Designing a minibinder against a SpoIIAA-like protein

The binder covered a patch of loops and adjoining helices on its target, a SpoIIAA-like protein from Cytophagales. This surface mixes exposed aromatic and aliphatic side chains with polar ones. All structures and outcomes here were computed, and none was confirmed by experiment.

Target sequence: MKKEFKRPNGKEIYVTITFEKANDLVYVDWNGFLTVDQVKAGSEELLKIIKEVKCNKVLVDNRKVSGPWQAANEWYQTDWNPRAAKEGLSDMAVIMSDNIFTQLSLQGFTKATKGAYTVAIFNSEPDARKWLKEQVAVAK

Starting binder, 68 residues: VSEKEEKFAEKVAKDLVEAIKYKGDDAPEEVYLAYKVVKKEGLADAFKKFVKKFDPEAYEIAIRILSQ

Modelled complex:
């Protein structure tokens, strides 16, 4: 399964979400200058896919991302993260951006997510994928 | 200032200019965050030079915000 979500202009994709069945993970490929509204909207679509495929592992790719979305971090902490953890999300690996504002937003996201599910940050896709493969879901 | 430090200041300046192009005058948090990061490394002057080089209008917005 692969789903693409477009900006309001109907032409540019700001996020693509793929369930990699063979790897038992959901891959989230964010693109471009992201606003708080786009991060929230894309995260809601991610949660729908997590519910549908019942996958506990997410790989987030921020390598093509710019812009500041740190204002979404309170929303992640109080709303999205509890819902995602309830749906079974246990491990998220993030491949970091070289954009300073995206890096700062991600630092805030990690703090906001403490205690909800495990988040780890990587500077390479192979390392992120290796880490996810090694994670064992906590039995309920 | 080393070549590595100058590249860092240049990169932060480029990222700020992009944010100001999207947000205009509504980017005070971005300006404060960028300045704080480069000032901590002793790179404020290099950073300001790069912002002005990349986009003089973004520079004026950034300086106005920093003067508040």
């Amino acid at each position: 399964m692969k789903k693409e979500f477009k900006r309001p202009n109907g032409k540019e994709i700001y996020v693509t979400i793929t369930f990699e069945k063979a790897n038992d993970l959901v891959y989230v490929d964010w693109n471009g200058f992201l606003t708080v509204d786009q991060v929230k909207a894309g995260s809601e679509e991610l949660l729908k896919i997590i519910k549908e495929v019942k996958c506990n592992k997410v790989l987030v790719d921020n390598r093509k991302v710019s812009g500041p979305w740190q204002a979404a971090n309170e929303w992640y902490q109080t709303d999205w993260n509890p819902r995602a953890a309830k749906e079974g999300l246990s491990d998220m690996a993030v491949i970091m951006s070289d954009n300073i504002f995206t890096q700062l937003s991600l630092q805030g996201f990690t703090k906001a997510t403490k205690g909800a599910y495990t988040v780890a940050i990587f500077n390479s896709e192979p390392d992120a994928r290796k880490w996810l493969k090694e994670q064992v879901a906590v039995a309920k | 200032v080393s070549e590595k430090e100058e590249k860092f200041a240049e990169k932060v300046a480029k990222d700020l200019v992009e944010a100001i192009k999207y947000k205009g005058d509504d980017a005070p948090e971005e300006v404060y965050l960028a300045y704080k990061v480069v000032k901590k490394e002793g790179l404020a002057d290099a950073f300001k030079k790069f912002v002005k080089k990349f986009d003089p209008e973004a520079y004026e917005i950034a300086i106005r915000i920093l003067s508040q």

The binder began with its first two helices against the target. Helix 1 ran past target F33, S66 and the stretch from D98 to F101, while helix 2 met target P68, Q70, F101 and L104. Every change below is to the binder.

1. In the presence of V12R/E30Q, predicted binding appeared essentially unaffected. Binder V12 in helix 1 had only grazed target I100, whereas arginine lay against it and hydrogen-bonded to the backbone of target D98. In helix 2, glutamine kept the contacts of E30 with target P68 and F101, suggesting that shape mattered more there than charge, although the changes could have offset each other. Neither was kept.

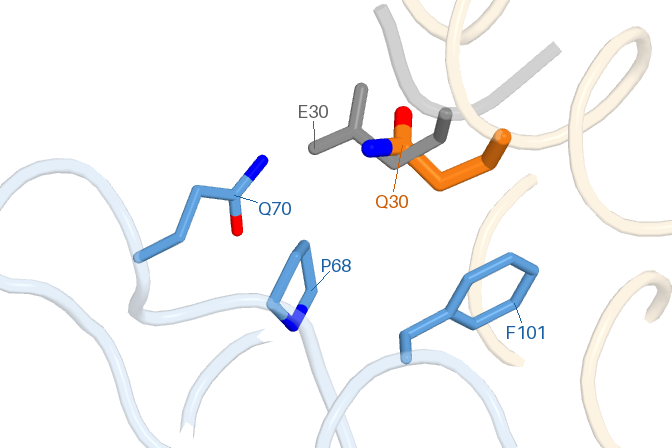
E30Q near target P68, Q70 and F101, with the old side chain in gray, the new one in orange and target residues in blue. Dashes in these pictures mark polar contacts in a single prediction; the text counts only contacts that most of the models share.

2. The V1M/K36G variant was built from the starting design and was predicted to be the stronger binder. Neither position, one at the binder's N-terminus and the other in helix 2, made steady contact with the target before or after. The contacts do not explain the gain, and neither change can be credited alone. This became the best design so far.

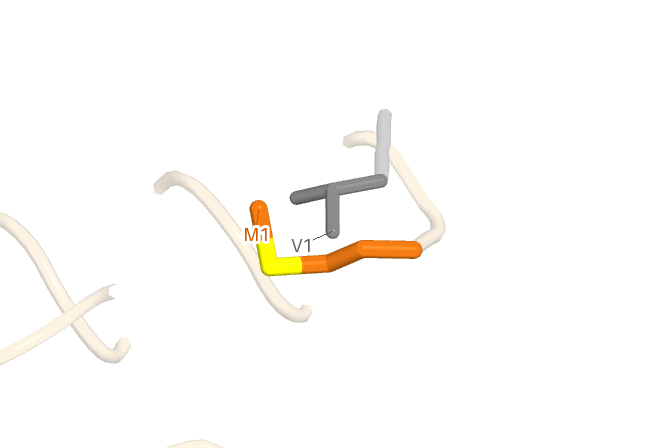
V1M, with no target residue close enough to be drawn.

3. As a result of K21Q/A44V/K49A, predicted affinity increased. Position 21 in helix 1 and positions 44 and 49 in helix 3 had no steady target contact in either form. Elsewhere, binder E29 settled against target P68, while binder D15 lost its hydrogen bond to target N99 and binder K23 eased away from target F33. The changes may have acted indirectly, by adjusting how the helices sat. All three were carried forward.

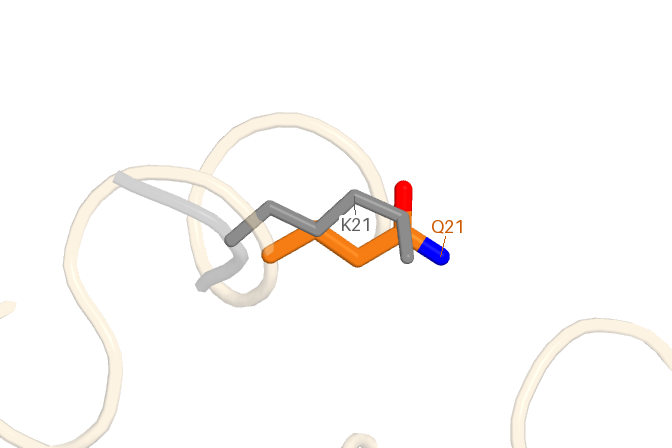
K21Q, with no target residue near enough to show.

4. With E29Q, modelled binding was greatly diminished. Binder E29 in helix 2 had rested against target P68, but glutamine held no steady contact, and the return of the hydrogen bond from binder D15 to target N99 did not compensate. The two side chains are nearly the same size, so the carboxylate's charge or hydrogen-bonding pattern probably helped hold this one in place. E29 stayed.

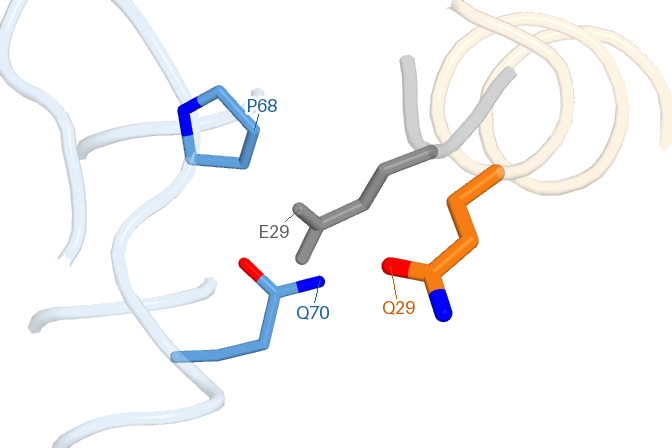
E29Q beside target P68 and Q70.

5. The E18I/E29Q/E30R variant was predicted to be a far weaker binder than the best design so far, and it could not be placed reliably on the target. Binder E18 in helix 1 had lain against target F33, E29 against target P68, and E30 against target P68 and F101. Three negative charges went at once, but E29Q had been damaging alone, so the result says little about the other two changes. All were discarded.

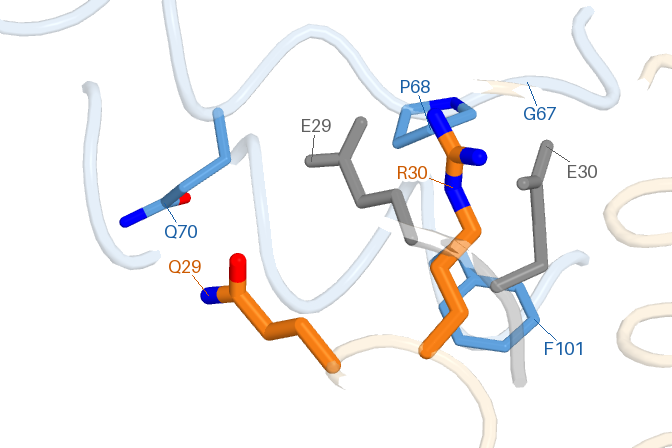
E30R and E29Q with target G67, P68, Q70 and F101.

6. As a result of K23A, computed affinity fell sharply. Binder K23 had only brushed target F33, and alanine made no steady contact. Binder E29 also lost its hold on target P68, while binder D15 regained its hydrogen bond to target N99. So light a contact hardly explains the drop; the long lysine may have helped position the neighboring helix 2. K23 was retained.

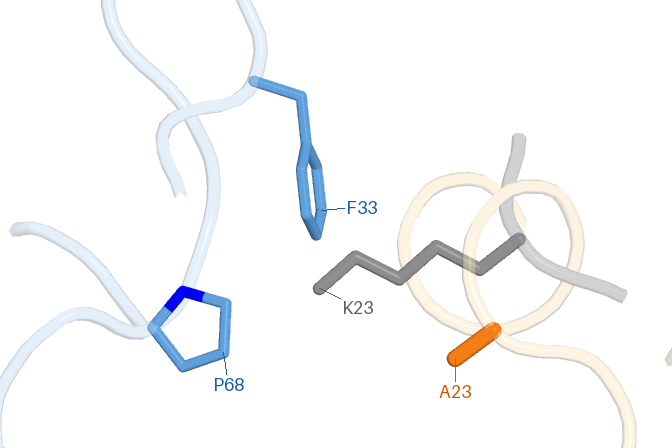
K23A with target F33 and P68.

7. In the presence of E30P/V37L/A46E, predicted binding was diminished. Proline at binder position 30 still met target F101 but no longer P68. Farther along helix 2, leucine traded the faint contact of V37 with target L104 for a firmer one with target I100, while position 46 in helix 3 remained out of contact. Binder K23 moved onto target F33, and binder E29 left target P68. Losing both contacts with P68 plausibly outweighed the gains, and the variant was dropped.

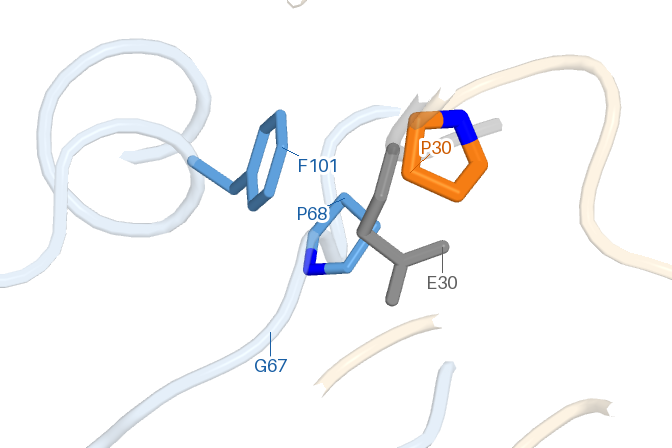
E30P near target G67, P68 and F101.

8. The D15V/L16Y variant was expected to bind far more weakly, and its position on the target was uncertain. In helix 1, binder D15 had nestled against target N99, I100 and F101 and hydrogen-bonded to the backbone of I100, while binder L16 touched target F101. Valine has no side-chain group to accept that bond, and tyrosine may have crowded F101. Either could account for the loss, and neither was kept.

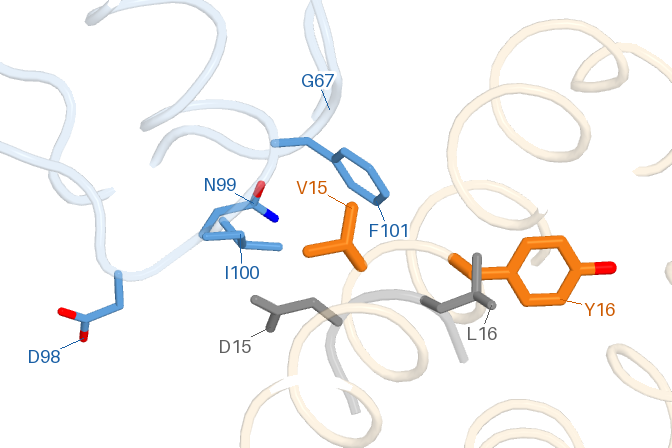
D15V and L16Y with target G67, D98, N99, I100 and F101.

9. As a result of E29G, predicted affinity decreased steeply. Removing the side chain removed its contact with target P68. Binder D15 regained the hydrogen bond to target N99 and binder K23 leaned on target F33, without rescuing the design. Glycine can loosen a helix, but since glutamine also fared badly, loss of the carboxylate is the simpler inference. The change was rejected.

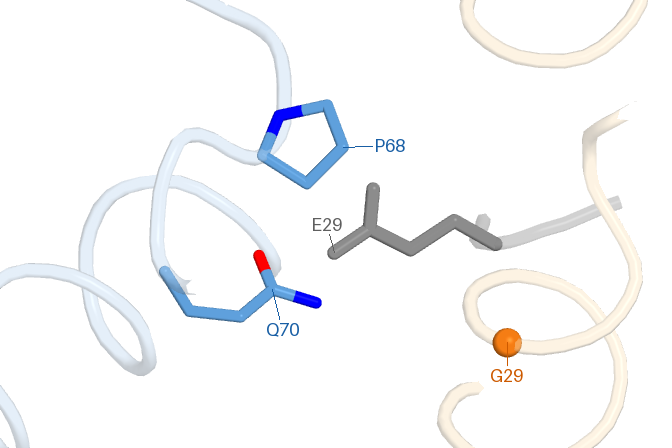
E29G beside target P68 and Q70.

10. With D15L/Y22W/E30Y, modelled binding was much reduced, and no dependable arrangement of the complex emerged. Leucine could not reproduce the hydrogen bond from binder D15 to the backbone of target I100. Tryptophan enlarged binder Y22, which had lain on target F33, and tyrosine put a ring where binder E30 had met target P68 and F101. Lost hydrogen bonding and crowding are both plausible causes. None of the changes was adopted.

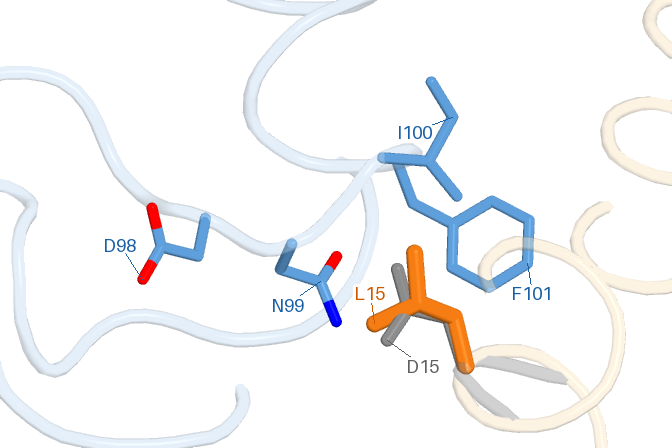
D15L, laid onto the earlier design's pose, with target D98, N99, I100 and F101.

11. The E30D/A49K/F54I variant was predicted to be a much weaker binder, with no trustworthy placement. Aspartate kept the charge of binder E30 but may have been too short to span target P68 and F101. Positions 49 and 54 in helix 3 had no steady target contact, though A49K undid an accepted change and F54I could have disturbed the binder's own packing. The causes cannot be separated, and the variant was set aside.

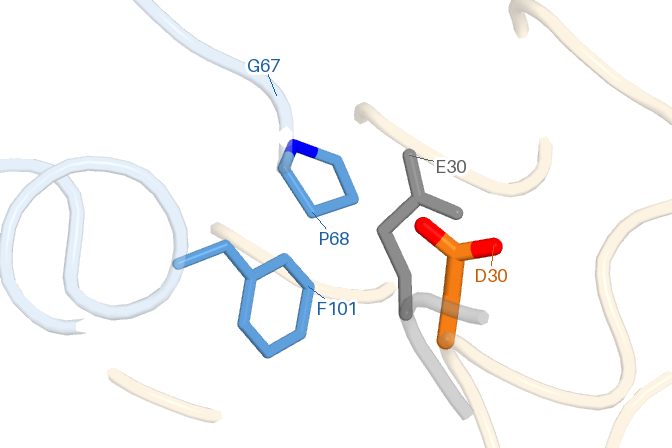
E30D near target G67, P68 and F101.

12. As a result of L16F/A19K/A34L, computed affinity dropped heavily, and the binding geometry became unreliable. Binder L16 and A34 had contacted target F101 from helices 1 and 2, and binder A19 had sat against target F33. Every replacement was larger, so the likely problem was too little room around these target rings. All three were discarded.

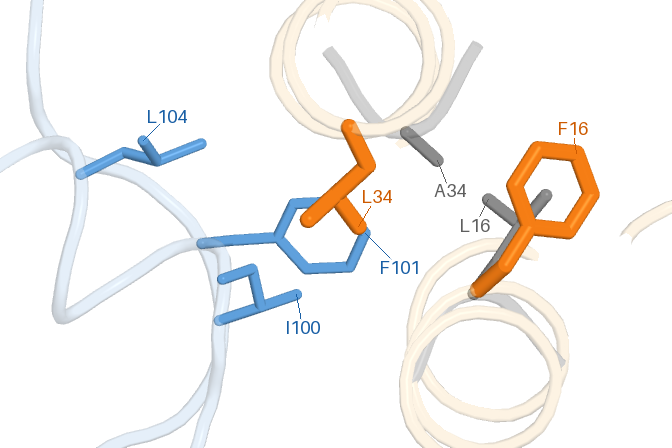
A34L and L16F, laid onto the earlier design's pose, with target I100, F101 and L104.

13. In the presence of A19S, predicted binding was enhanced. Where alanine had pressed against target F33, serine lightly touched both F33 and target F101, and neighboring binder E18 gained a hydrogen bond to target N99. Serine adds polarity with little bulk, and it may have let helix 1 settle so that this bond could form. A19S joined the best design so far.

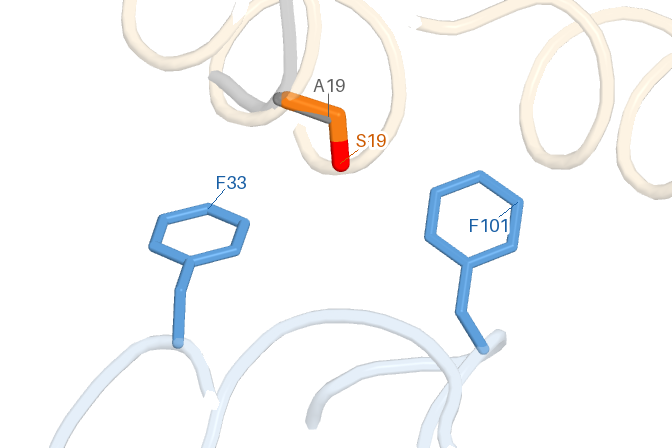
A19S with target F33 and F101.

14. The L33H variant was expected to be a far weaker binder than that design. Leucine in helix 2 had contacted target F101; histidine touched both F101 and target L104. Binder V12, D15 and K23 also gained contacts, with target I100, N99 and F33 respectively. However, binder E18 lost its hydrogen bond to target N99, and binder E29 lost both its contact with target P68 and a hydrogen bond to target Q70. A polar ring in this greasy spot probably shifted the binder off more valuable interactions. Leucine stayed.

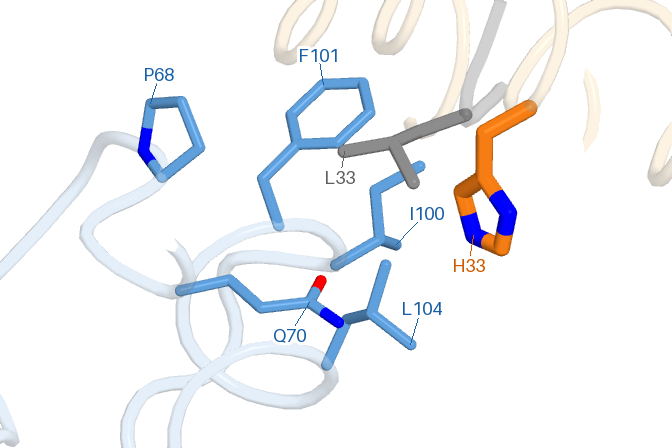
L33H with target P68, Q70, I100, F101 and L104.

15. As a result of L16I/E30L, predicted affinity declined greatly, and the binder could not be positioned with confidence. Binder L16 and E30 had both touched target F101, with E30 also reaching target P68. Isoleucine branches closer to the backbone than leucine and may have fitted poorly, while leucine at position 30 lacked the polar tip shared by glutamate and glutamine. Neither change was tested alone, and neither was kept.

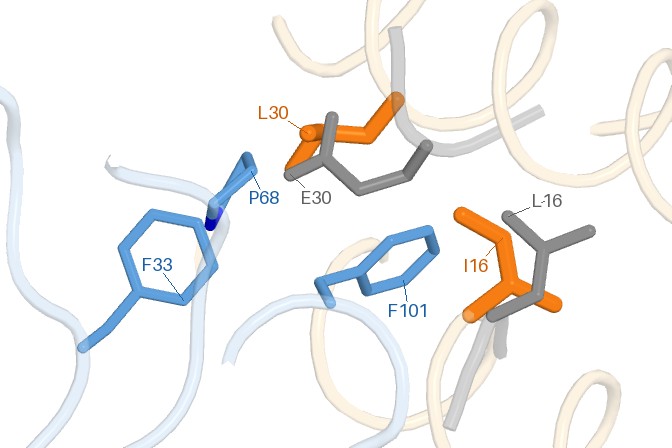
E30L and L16I with target F33, P68 and F101.

16. With E29R, modelled binding was severely diminished, leaving no reliable picture of the complex. Binder E29 had lain against target P68 and hydrogen-bonded to target Q70. Arginine is longer, oppositely charged, and a hydrogen-bond donor rather than an acceptor. Together with the glutamine and glycine results, this pointed to a specific preference for glutamate, which was retained.

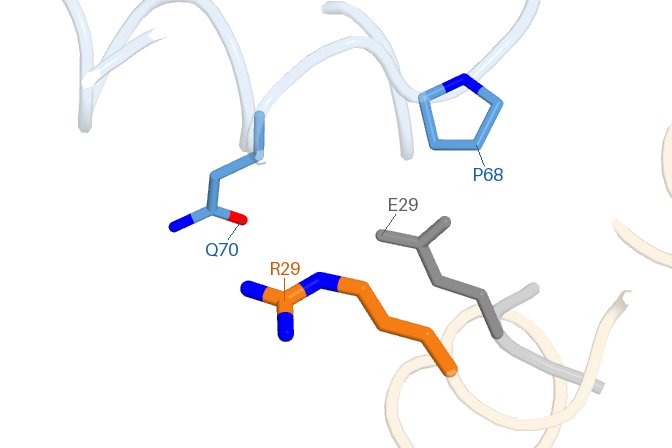
E29R beside target P68 and Q70.

17. The D15E/E30L/V37G variant was predicted to bind far more weakly, and its placement was again doubtful. Glutamate preserved the charge of binder D15 but may have overshot the backbone of target I100. E30L again replaced the side chain that met target P68 and F101, while V37G removed a marginal contact with target L104 and could have loosened helix 2. No single change can be blamed, and none was carried forward.

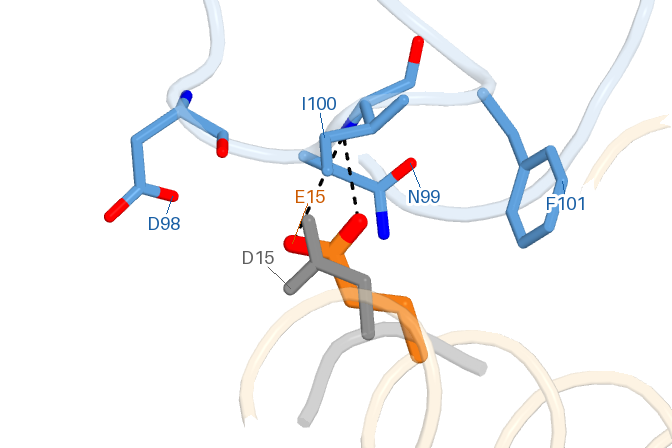
D15E with target D98, N99, I100 and F101.

The best design overall was variant 13, carrying V1M/A19S/K21Q/K36G/A44V/K49A. It was predicted to bind far better than the start, with a confidently modelled interface.

Final binder: MSEKEEKFAEKVAKDLVESIQYKGDDAPEEVYLAYGVVKKEGLVDAFKAFVKKFDPEAYEIAIRILSQ

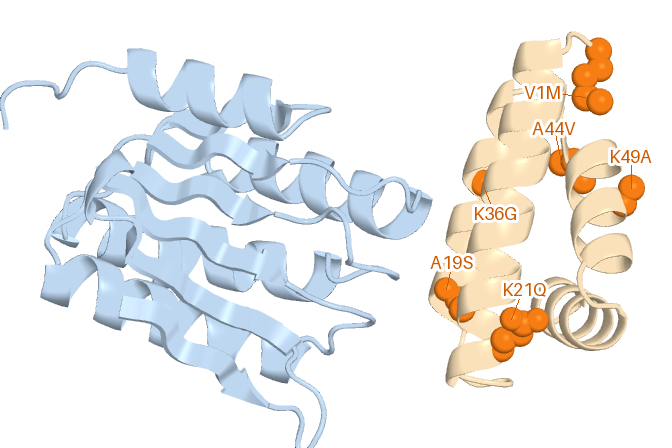
The whole final complex, with the target in pale blue, the binder in pale orange and side chains that differ from the start as orange spheres.

The predictions favor a binder that surrounds target F101 with modestly sized side chains: L16, L33, A34 and the aliphatic stem of E30. Binder E18 and Y22 cover target F33, and binder K11 rests on target D98. Among the polar contacts, the evidence is strongest for glutamate at binder position 29, against target P68 and Q70. Binder E18 hydrogen-bonds to target S66 and N99, and aspartate at binder position 15 appears well suited to the backbone of target I100, although it was only replaced alongside other changes.

Single changes also favor serine over alanine at binder position 19, lysine over alanine at 23, and leucine over histidine at 33. Position 30 appears to tolerate glutamine. The predictions argue against removing the carboxylate at 29 and, less certainly, against adding bulk around target F33 and F101 or putting hydrophobic residues at binder position 15. Above all, they disfavor gaining contacts elsewhere at the cost of binder E29's hold on target P68.